# Reading a binder interface on a deaminase-family domain, one round at a time

The surface the binder covers lies on a CMP/dCMP-type deaminase domain from Cytophagales. Its centre is a helical stretch, L105, E106, A109, L110 and H111, mostly nonpolar but with an acid at E106. S116 and Y117 sit beside it, and loops supply K25, G112, F113, G114, R130 and Y131 around the rim.

Target sequence: MKKHEEYLQDAIDYAIDNVRLNDGKPFGALVVKHGEVIGVGMNDVLSTHDPTAHAEIQALRKASSKLNSEFLEGCVIYASGHPCPMCLAAIYIAGIRTVYYGSSLEQSALHGFGVSYLYSEIGKSNEQRRYPLQQLFLADAEKPFLIWKEVSNPSEFEP

The binder is a 63-residue helical minibinder. Helix 2 and the loop after it face F113 and Y117, helix 3 crosses the centre and reaches R130, and helix 4 lies along L110.

Starting binder sequence: GSEEAREYYRKRFFELAEEHPDKFAQVRRNMGVLSDEEAFEITYDFLGPEKFEEFLRIILGEQ

Predicted starting complex, target first:
Amino acid sequence: MKKHEEYLQDAIDYAIDNVRLNDGKPFGALVVKHGEVIGVGMNDVLSTHDPTAHAEIQALRKASSKLNSEFLEGCVIYASGHPCPMCLAAIYIAGIRTVYYGSSLEQSALHGFGVSYLYSEIGKSNEQRRYPLQQLFLADAEKPFLIWKEVSNPSEFEP
Amino acid sequence: GSEEAREYYRKRFFELAEEHPDKFAQVRRNMGVLSDEEAFEITYDFLGPEKFEEFLRIILGEQ
């Protein structure tokens, strides 16, 4: 079974390969369960034009597909660089609680890949954000939850 | 003081962005920001003046 540093080096090597072979951004990631690599991802945002195609997202998707499950409890993720808030949230939603990363937010920022502002913005109250979210007040705003409850519990609505 | 340093680096950043539009467009894209002003503010405020100088050297390919 590889050490954590060895799995992280594999993620770094994927990041290097992504730049050299795929015209991709310099980020790689892998998901491991019980010593088995079950998902590998590289940042292919540029080639796919998908702004969410970060290495961690790709690795999570592959791991979930391999396990046929949205739940990845007990897995470990190794990311060549510190996850951005989107990726960290996705990691937590998947049930992963053990994350190792290589380059720091500062190191990424020095090379023009800074995303620290996303952590700052998410932590602010809405009115303090650079781009505050806009709520619109519609009568049907809660209706999807009501329909979900109805569909999930059809016996309660038996005529 | 620190406001003078910030204004110096802001001016330099925009001058370099005009001189190297492809490199600085790539920085904006990699950061996911819409303008050079956002790229400057975010990077400078996070790194501080000494690391911002290093950032500029790296982006320009200087040694």
């Amino acid at each position: 079974m590889k050490k954590h540093e060895e799995y992280l080096q594999d993620a770094i090597d994927y990041a290097i390969d992504n730049v050299r072979l795929n015209d991709g951004k310099p980020f790689g990631a892998l998901v491991v369960k019980h010593g088995e690599v079950i998902g590998v991802g590289m940042n292919d945002v540029l080639s796919t034009h998908d702004p969410t195609a970060h290495a961690e997202i790709q690795a999570l998707r592959k791991a979930s597909s391999k396990l046929n499950s949205e739940f990845l409890e007990g897995c470990v993720i190794y990311a060549s660089g510190h996850p951005c808030p989107m990726c960290l949230a996705a990691i937590y939603i998947a049930g992963i609680r053990t994350v190792y990363y290589g380059s720091s937010l500062e190191q990424s920022a020095l090379h023009g890949f800074g995303v620290s502002y996303l952590y700052s913005e998410i932590g602010k109250s809405n009115e303090q954000r650079r781009y505050p979210l806009q709520q619109l007040f519609l009568a049907d705003a809660e209706k999807p939850f009501l329909i979900w409850k109805e569909v999930s519990n059809p016996s309660e609505f038996e005529p | 003081g620190s406001e003078e340093a910030r204004e110096y680096y802001r001016k330099r950043f925009f001058e370099l962005a005009e001189e190297h539009p492809d490199k600085f467009a790539q920085v904006r894209r990699n950061m996911g920001v819409l303008s050079d002003e956002e790229a400057f503010e975010i990077t400078y405020d996070f790194l501080g003046p000494e690391k911002f100088e290093e950032f500029l050297r790296i982006i320009l390919g200087e040694q």

Every structure and outcome here is computed; nothing has been checked at the bench. Each round tries its swaps on the current lead, which at first is the starting binder. Try guessing each answer before reading the result.

1. What happens to affinity for the target when E38S and F46L are introduced into the binder? Both positions are on helix 3. E38 packs against the target's R130 and Y131 and hydrogen-bonds to Y131, while F46 lies across L105, E106, A109 and S116. Result: Affinity is predicted to fall, and the current lead stays. The model cannot place either new side chain reliably, so their contacts are unknown. A plausible reason is that serine gives up the negative charge near R130 and leucine offers less surface than phenylalanine.

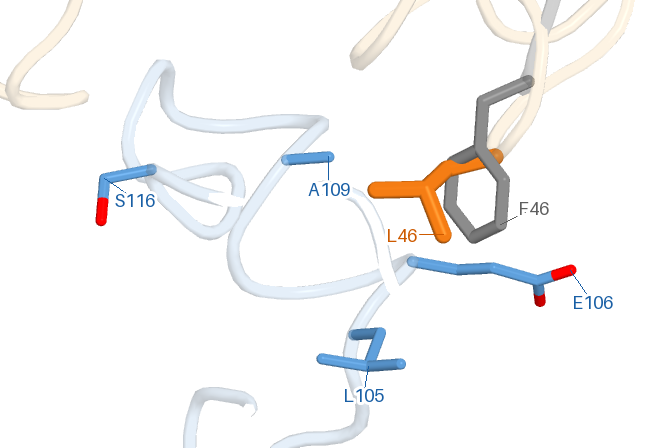
Close-up of F46L with the target's L105, E106, A109 and S116; the old side chain is gray, the new one orange and the target's residues blue. In every panel, a dashed line is a polar contact in that particular model; the text goes by what most predictions agree on, which may be fewer bonds.

2. I wonder if you could help me understand the effect of E54K and I58P on how well the binder recognises the target. Both sit on helix 4, where E54 packs on the target's L110 and I58 on L110 and H111. Result: Recognition is predicted to suffer badly, so neither swap is kept. The new side chains have no dependable modelled position. Proline fits poorly within a helix, which may disturb this whole segment, though the pair cannot be separated.

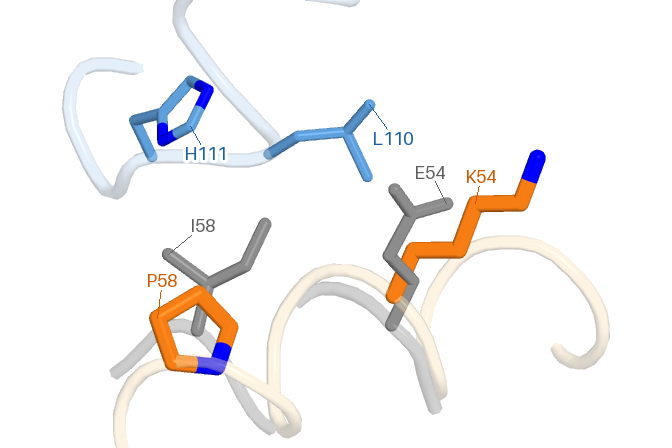
Close-up of E54K and I58P with the target's L110 and H111.

3. Were the binder to carry F46L and F55S, how would it fare against the target relative to the current lead? F46, on helix 3, covers L105, E106, A109 and S116; F55, on helix 4, packs on L110. Result: Likely worse than the lead, by prediction, and the lead is unchanged. L46 now only grazes A109 and S116. S55 stays against L110 and hydrogen-bonds to its backbone, L47 picks up E106, and E54 loses L110. The likely cost is nonpolar surface, since both replacements are smaller than phenylalanine.

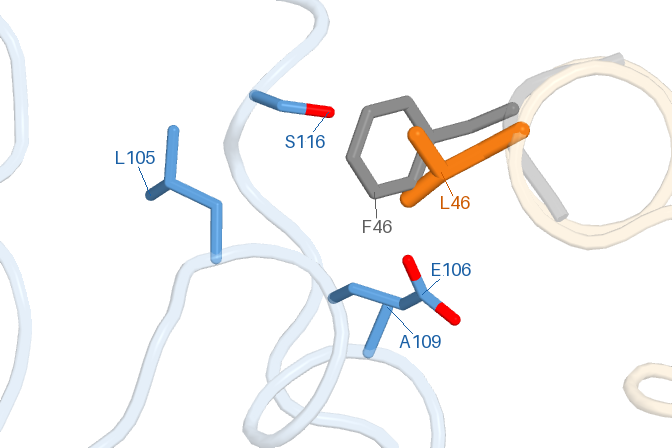
Close-up of F46L with the target's L105, E106, A109 and S116.

4. Would the I42F, Y44F variant be a stronger or a weaker candidate for binding the target? Both residues are on helix 3. I42 packs on the target's Y117, while Y44 has no steady contact with the target. Result: Stronger, it seems from the predictions, and both swaps carry forward into a new lead. F42 keeps Y117 and also packs on R130, perhaps because an aromatic ring offers a broader face than isoleucine. F44 still touches nothing on the target, so its share in the gain is unknown.

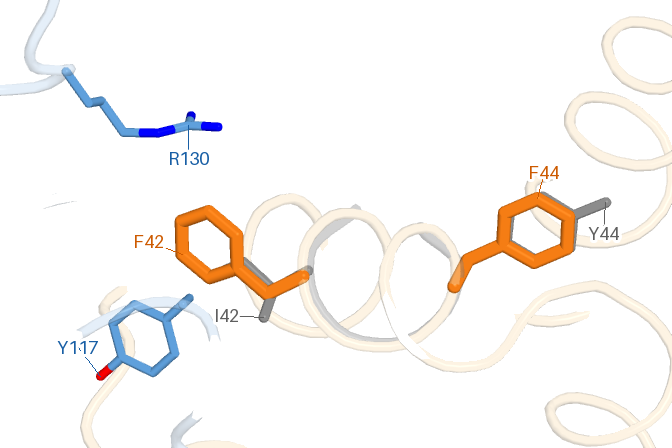
Close-up of I42F and Y44F with the target's Y117 and R130.

5. Evaluate how F42I and F46Y affect this binder compared with the current lead. On helix 3, F42 packs on Y117 and R130, and F46 on L105, E106, A109 and S116. Result: It probably underperforms by a wide margin, according to the model, and the lead stands. I42 keeps Y117 but loses R130; Y46 loses L105; L47 lets go of A109. E38 gains a salt bridge with R130, which evidently does not compensate. Less ring surface at 42 and an added polar hydroxyl at 46 are both plausible causes.

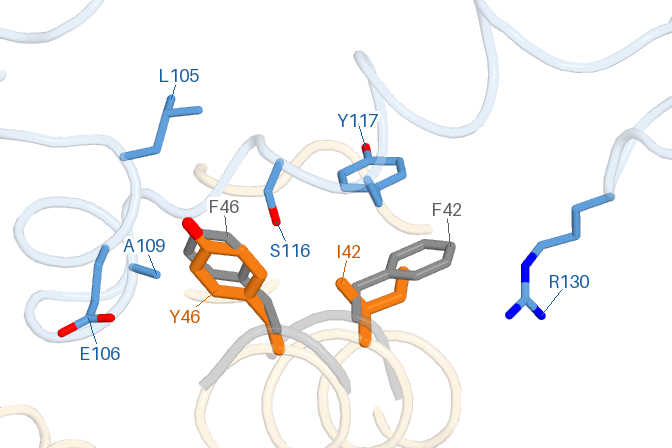
Close-up of F42I and F46Y with the target's L105, E106, A109, S116, Y117 and R130.

6. What happens to affinity for the target when V27K and F46R are introduced? V27, on helix 2, only brushes the target's G112. F46, on helix 3, still spans L105, E106, A109 and S116. Result: Affinity is predicted to fall steeply, and the lead is kept. Neither new side chain has a trustworthy placement. Arginine would put a charge where a nonpolar ring had been, a likely penalty beside L105 and A109 even with E106 nearby.

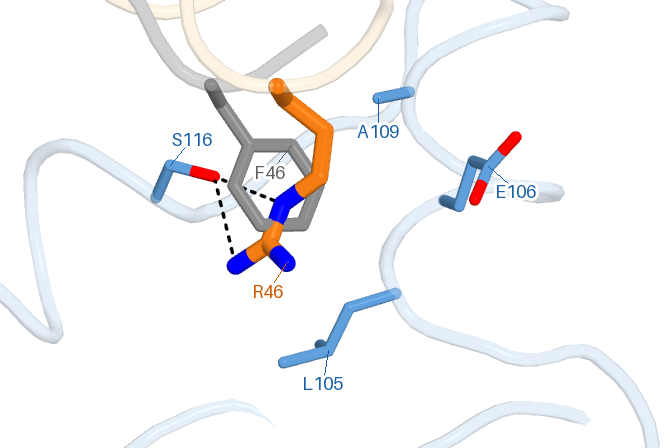
Close-up of F46R with the target's L105, E106, A109 and S116.

7. Could you help me understand the effect of N30K and F42Y on how well the binder recognises the target? N30, on helix 2, packs on F113; F42, on helix 3, packs on Y117 and R130. Result: Recognition is predicted to suffer, and the lead does not change. K30 hydrogen-bonds to the backbone of H111 and packs on G112 and F113. Y42 keeps Y117 but not R130. Elsewhere, R29 gains a backbone hydrogen bond to K25, E38 a salt bridge with R130, and F55 packing on G112. With so many contacts gained, the list does not explain the loss.

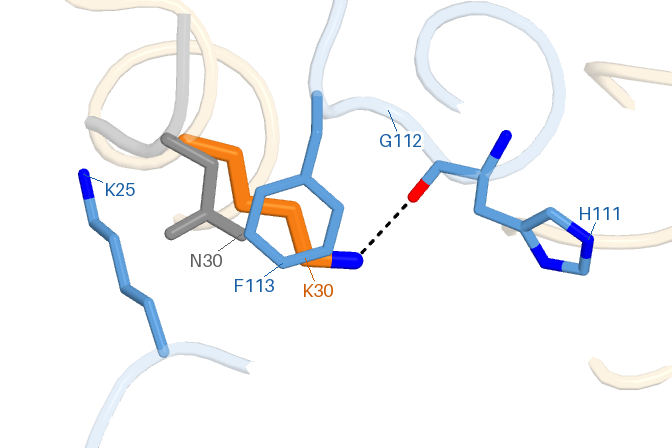
Close-up of N30K with the target's K25, H111, G112 and F113.

8. Were the binder to carry R29I and G32V, how would it fare relative to the current lead? R29, on helix 2, scarcely reaches the target's K25. G32, in the loop that follows, makes a backbone hydrogen bond to Y117. Result: Likely worse, the model suggests, so the lead remains. I29 now makes a backbone hydrogen bond to K25, and V32 retains the one to Y117. The contacts therefore give no reason; a side chain may suit this loop position less well than glycine, which is more flexible.

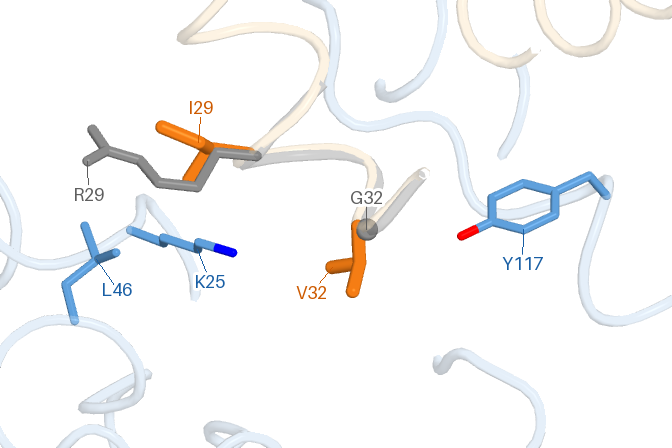
Close-up of R29I and G32V with the target's K25, L46 and Y117.

9. Would the K51R, E54Y variant be a stronger or a weaker candidate for binding the target? Both positions are on helix 4. K51 forms a salt bridge with the target's E106 and packs on L110, and E54 also packs on L110. Result: Neither; the prediction makes it about equivalent, and the lead is retained without these swaps. R51 packs on E106 and keeps the salt bridge, while Y54 still packs on L110. Keeping the positive charge opposite E106 probably helps explain the steady outcome.

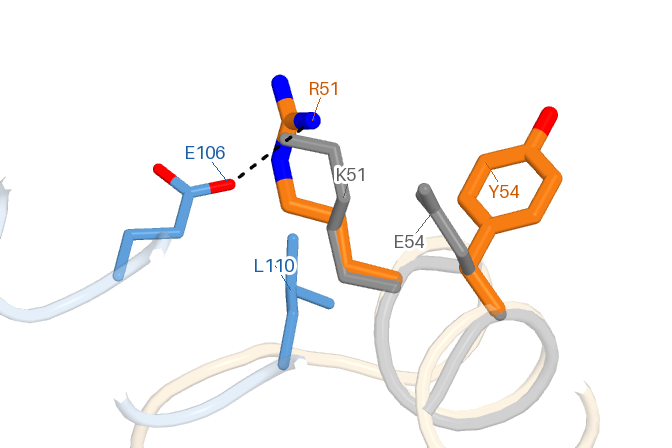
Close-up of K51R and E54Y with the target's E106 and L110.

10. Evaluate how E38R and F46A affect this binder compared with the current lead. On helix 3, E38 packs on R130 and hydrogen-bonds to Y131, and F46 covers L105, E106, A109 and S116. Result: It probably falls far short of the lead, by prediction, and the lead stays. Neither replacement can be placed with assurance. Arginine brings like charge towards R130, and alanine removes nearly all the nonpolar bulk at 46; either could contribute.

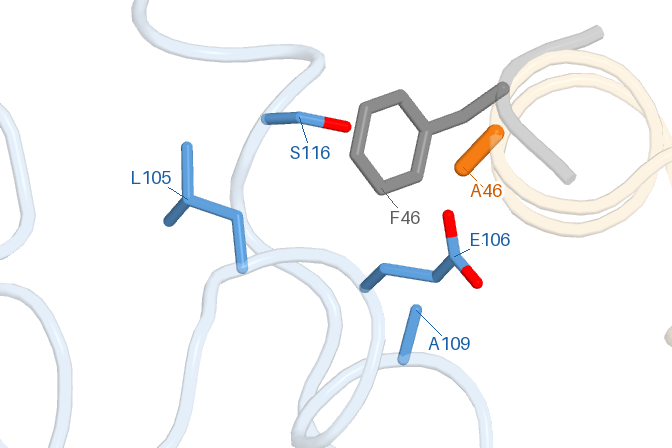
Close-up of F46A with the target's L105, E106, A109 and S116.

11. What happens to affinity for the target when F42I and I58F are introduced? F42, on helix 3, packs on Y117 and R130; I58, on helix 4, packs on L110 and H111. Result: Affinity is predicted to drop sharply, leaving the lead in place. I42 loses R130, F58 keeps H111 but loses L110, and G32 loses its backbone hydrogen bond to Y117. E38 gains a salt bridge with R130 and F55 packs on G112. Lost packing at both swapped positions is a reasonable explanation.

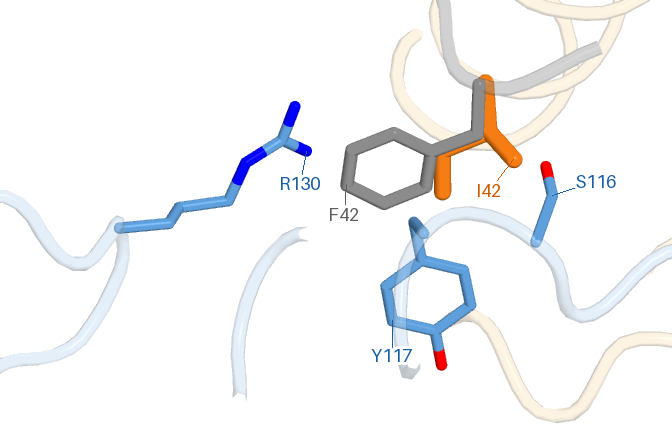
Close-up of F42I with the target's S116, Y117 and R130.

12. How do M31I and G32H change the way the binder recognises the target? M31 ends helix 2 and G32 begins the loop; each makes a backbone hydrogen bond to Y117. Result: Recognition is predicted to suffer, and the lead holds. Both hydrogen bonds survive, and I31 also packs on F113 and G114. The contacts thus leave the decline unexplained, though histidine, like any side chain, takes away glycine's extra freedom in the loop.

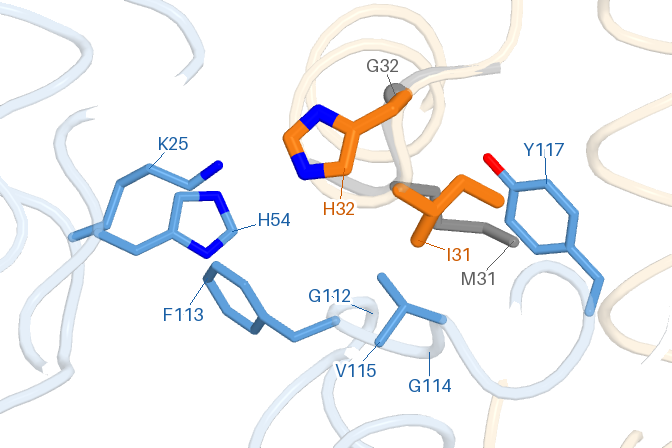
Close-up of M31I and G32H with the target's K25, H54, G112, F113, G114, V115 and Y117.

13. Were the binder to carry E54F and I59H, how would it fare relative to the current lead? Both are on helix 4. E54 packs on L110, and I59 makes only marginal contact with H111 and G112. Result: Likely worse, on the model's account, and the lead is unchanged. F54 hardly meets L110, whereas H59 packs on H111 and hydrogen-bonds to its backbone. The weakened packing on L110 may outweigh that polar gain.

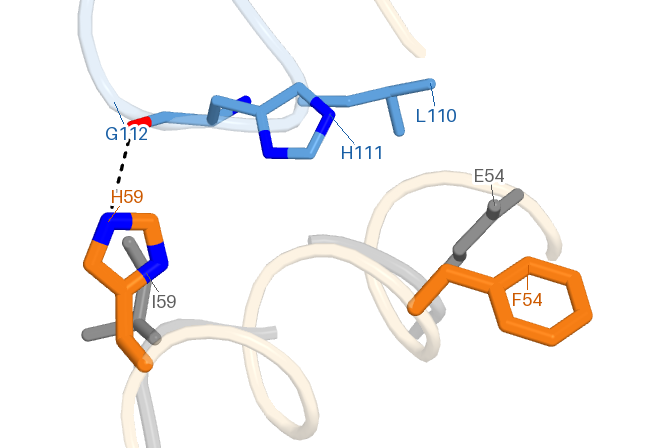
Close-up of E54F and I59H with the target's L110, H111 and G112.

14. Would the F46W, F55Y variant be a stronger or a weaker candidate for binding the target? F46, on helix 3, covers L105, E106, A109 and S116; F55, on helix 4, packs on L110. Result: Weaker, it seems, and by a large predicted margin, so the lead stays. W46 keeps L105 and S116 but loses E106 and A109, while Y55 still packs on L110. Tryptophan is probably too large to settle as phenylalanine does.

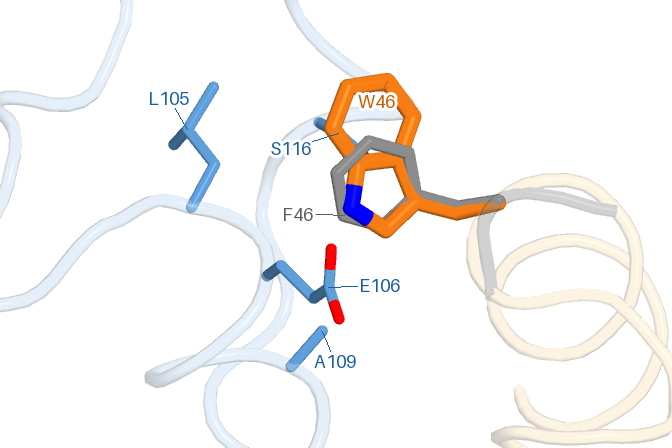
Close-up of F46W with the target's L105, E106, A109 and S116.

15. Evaluate how A25E and D36L affect this binder compared with the current lead. A25 is on helix 2 and D36 on helix 3, and neither has a steady contact with the target. Result: It probably outperforms the lead, by prediction, and both swaps carry forward into a new one. E25 and L36 still touch nothing on the target. V27 now packs on G112 and E38 forms a salt bridge with R130, but that salt bridge also appears in weaker variants, so the contacts do not account for the gain.

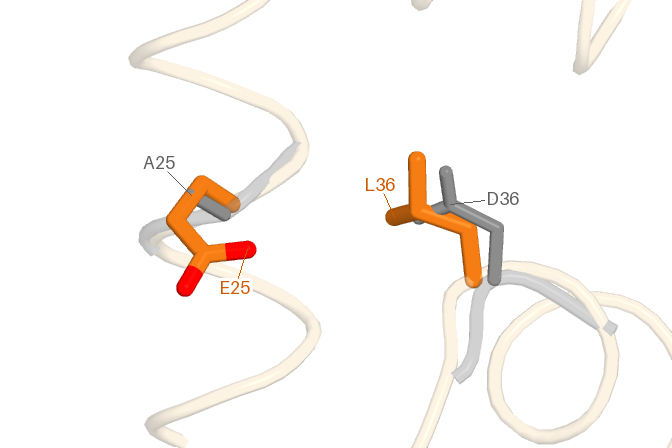
Close-up of A25E and D36L, with no target residue close enough to be drawn.

16. What happens to affinity for the target when V27L and F55K are introduced? V27, on helix 2, packs on G112, and F55, on helix 4, packs on L110. Result: Affinity is predicted to fall steeply, and the lead is kept. L27 still packs on G112 and K55 on L110, and E38 adds packing on Y131. However, M31 loses G114 and L47 loses A109. A charged lysine in place of a nonpolar ring beside L110 is a likely cost.

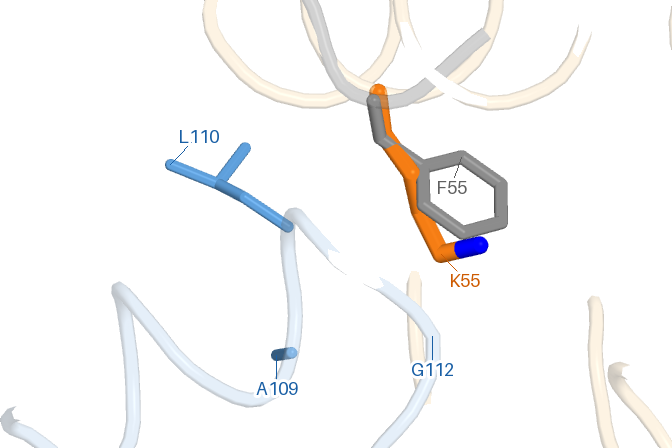
Close-up of F55K with the target's A109, L110 and G112.

The overall best is therefore the lead from round 15, carrying I42F, Y44F, A25E and D36L. It is predicted to be far better than the starting binder.

Final binder sequence: GSEEAREYYRKRFFELAEEHPDKFEQVRRNMGVLSLEEAFEFTFDFLGPEKFEEFLRIILGEQ

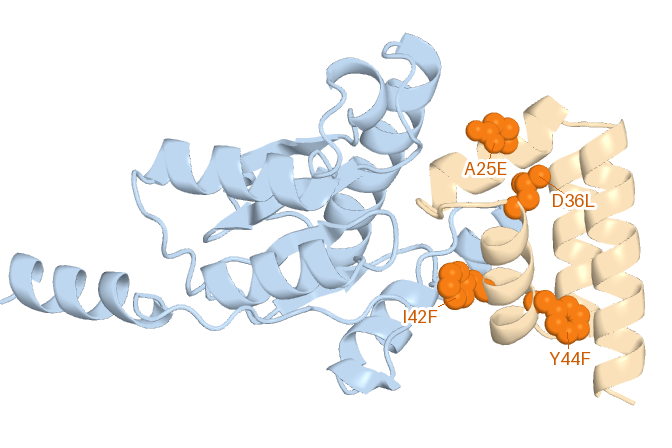
The whole final complex, with the target pale blue, the binder pale orange and the side chains that differ from the start shown as orange spheres.

What does this target want from a binder? The predictions favor phenylalanine at 46, against L105, E106, A109 and S116. Leucine, tyrosine, arginine, alanine and tryptophan all fare worse there, though always alongside another swap. Position 42 favors phenylalanine over Y117 and R130; isoleucine and tyrosine both give up R130.

Along L110, keep phenylalanine at 55 and isoleucine at 58. Serine, tyrosine and lysine at 55, and proline and phenylalanine at 58, all appear in weaker variants. Position 54 is more forgiving: tyrosine, paired with K51R, holds steady, while lysine and phenylalanine appear in weaker pairs.

Match charge at the edges. A positive side chain at 51 suits E106, and lysine and arginine both serve. Acids at 38 and 41 suit R130, although 41 is never varied and 38 is changed only together with 46. Keep glycine at 32, with the caution that its contacts do not show why. Avoid charge or lost bulk at 46 and 55, and proline within helix 4. Finally, look beyond the interface: A25E and D36L help as a pair without touching the target, for reasons still open.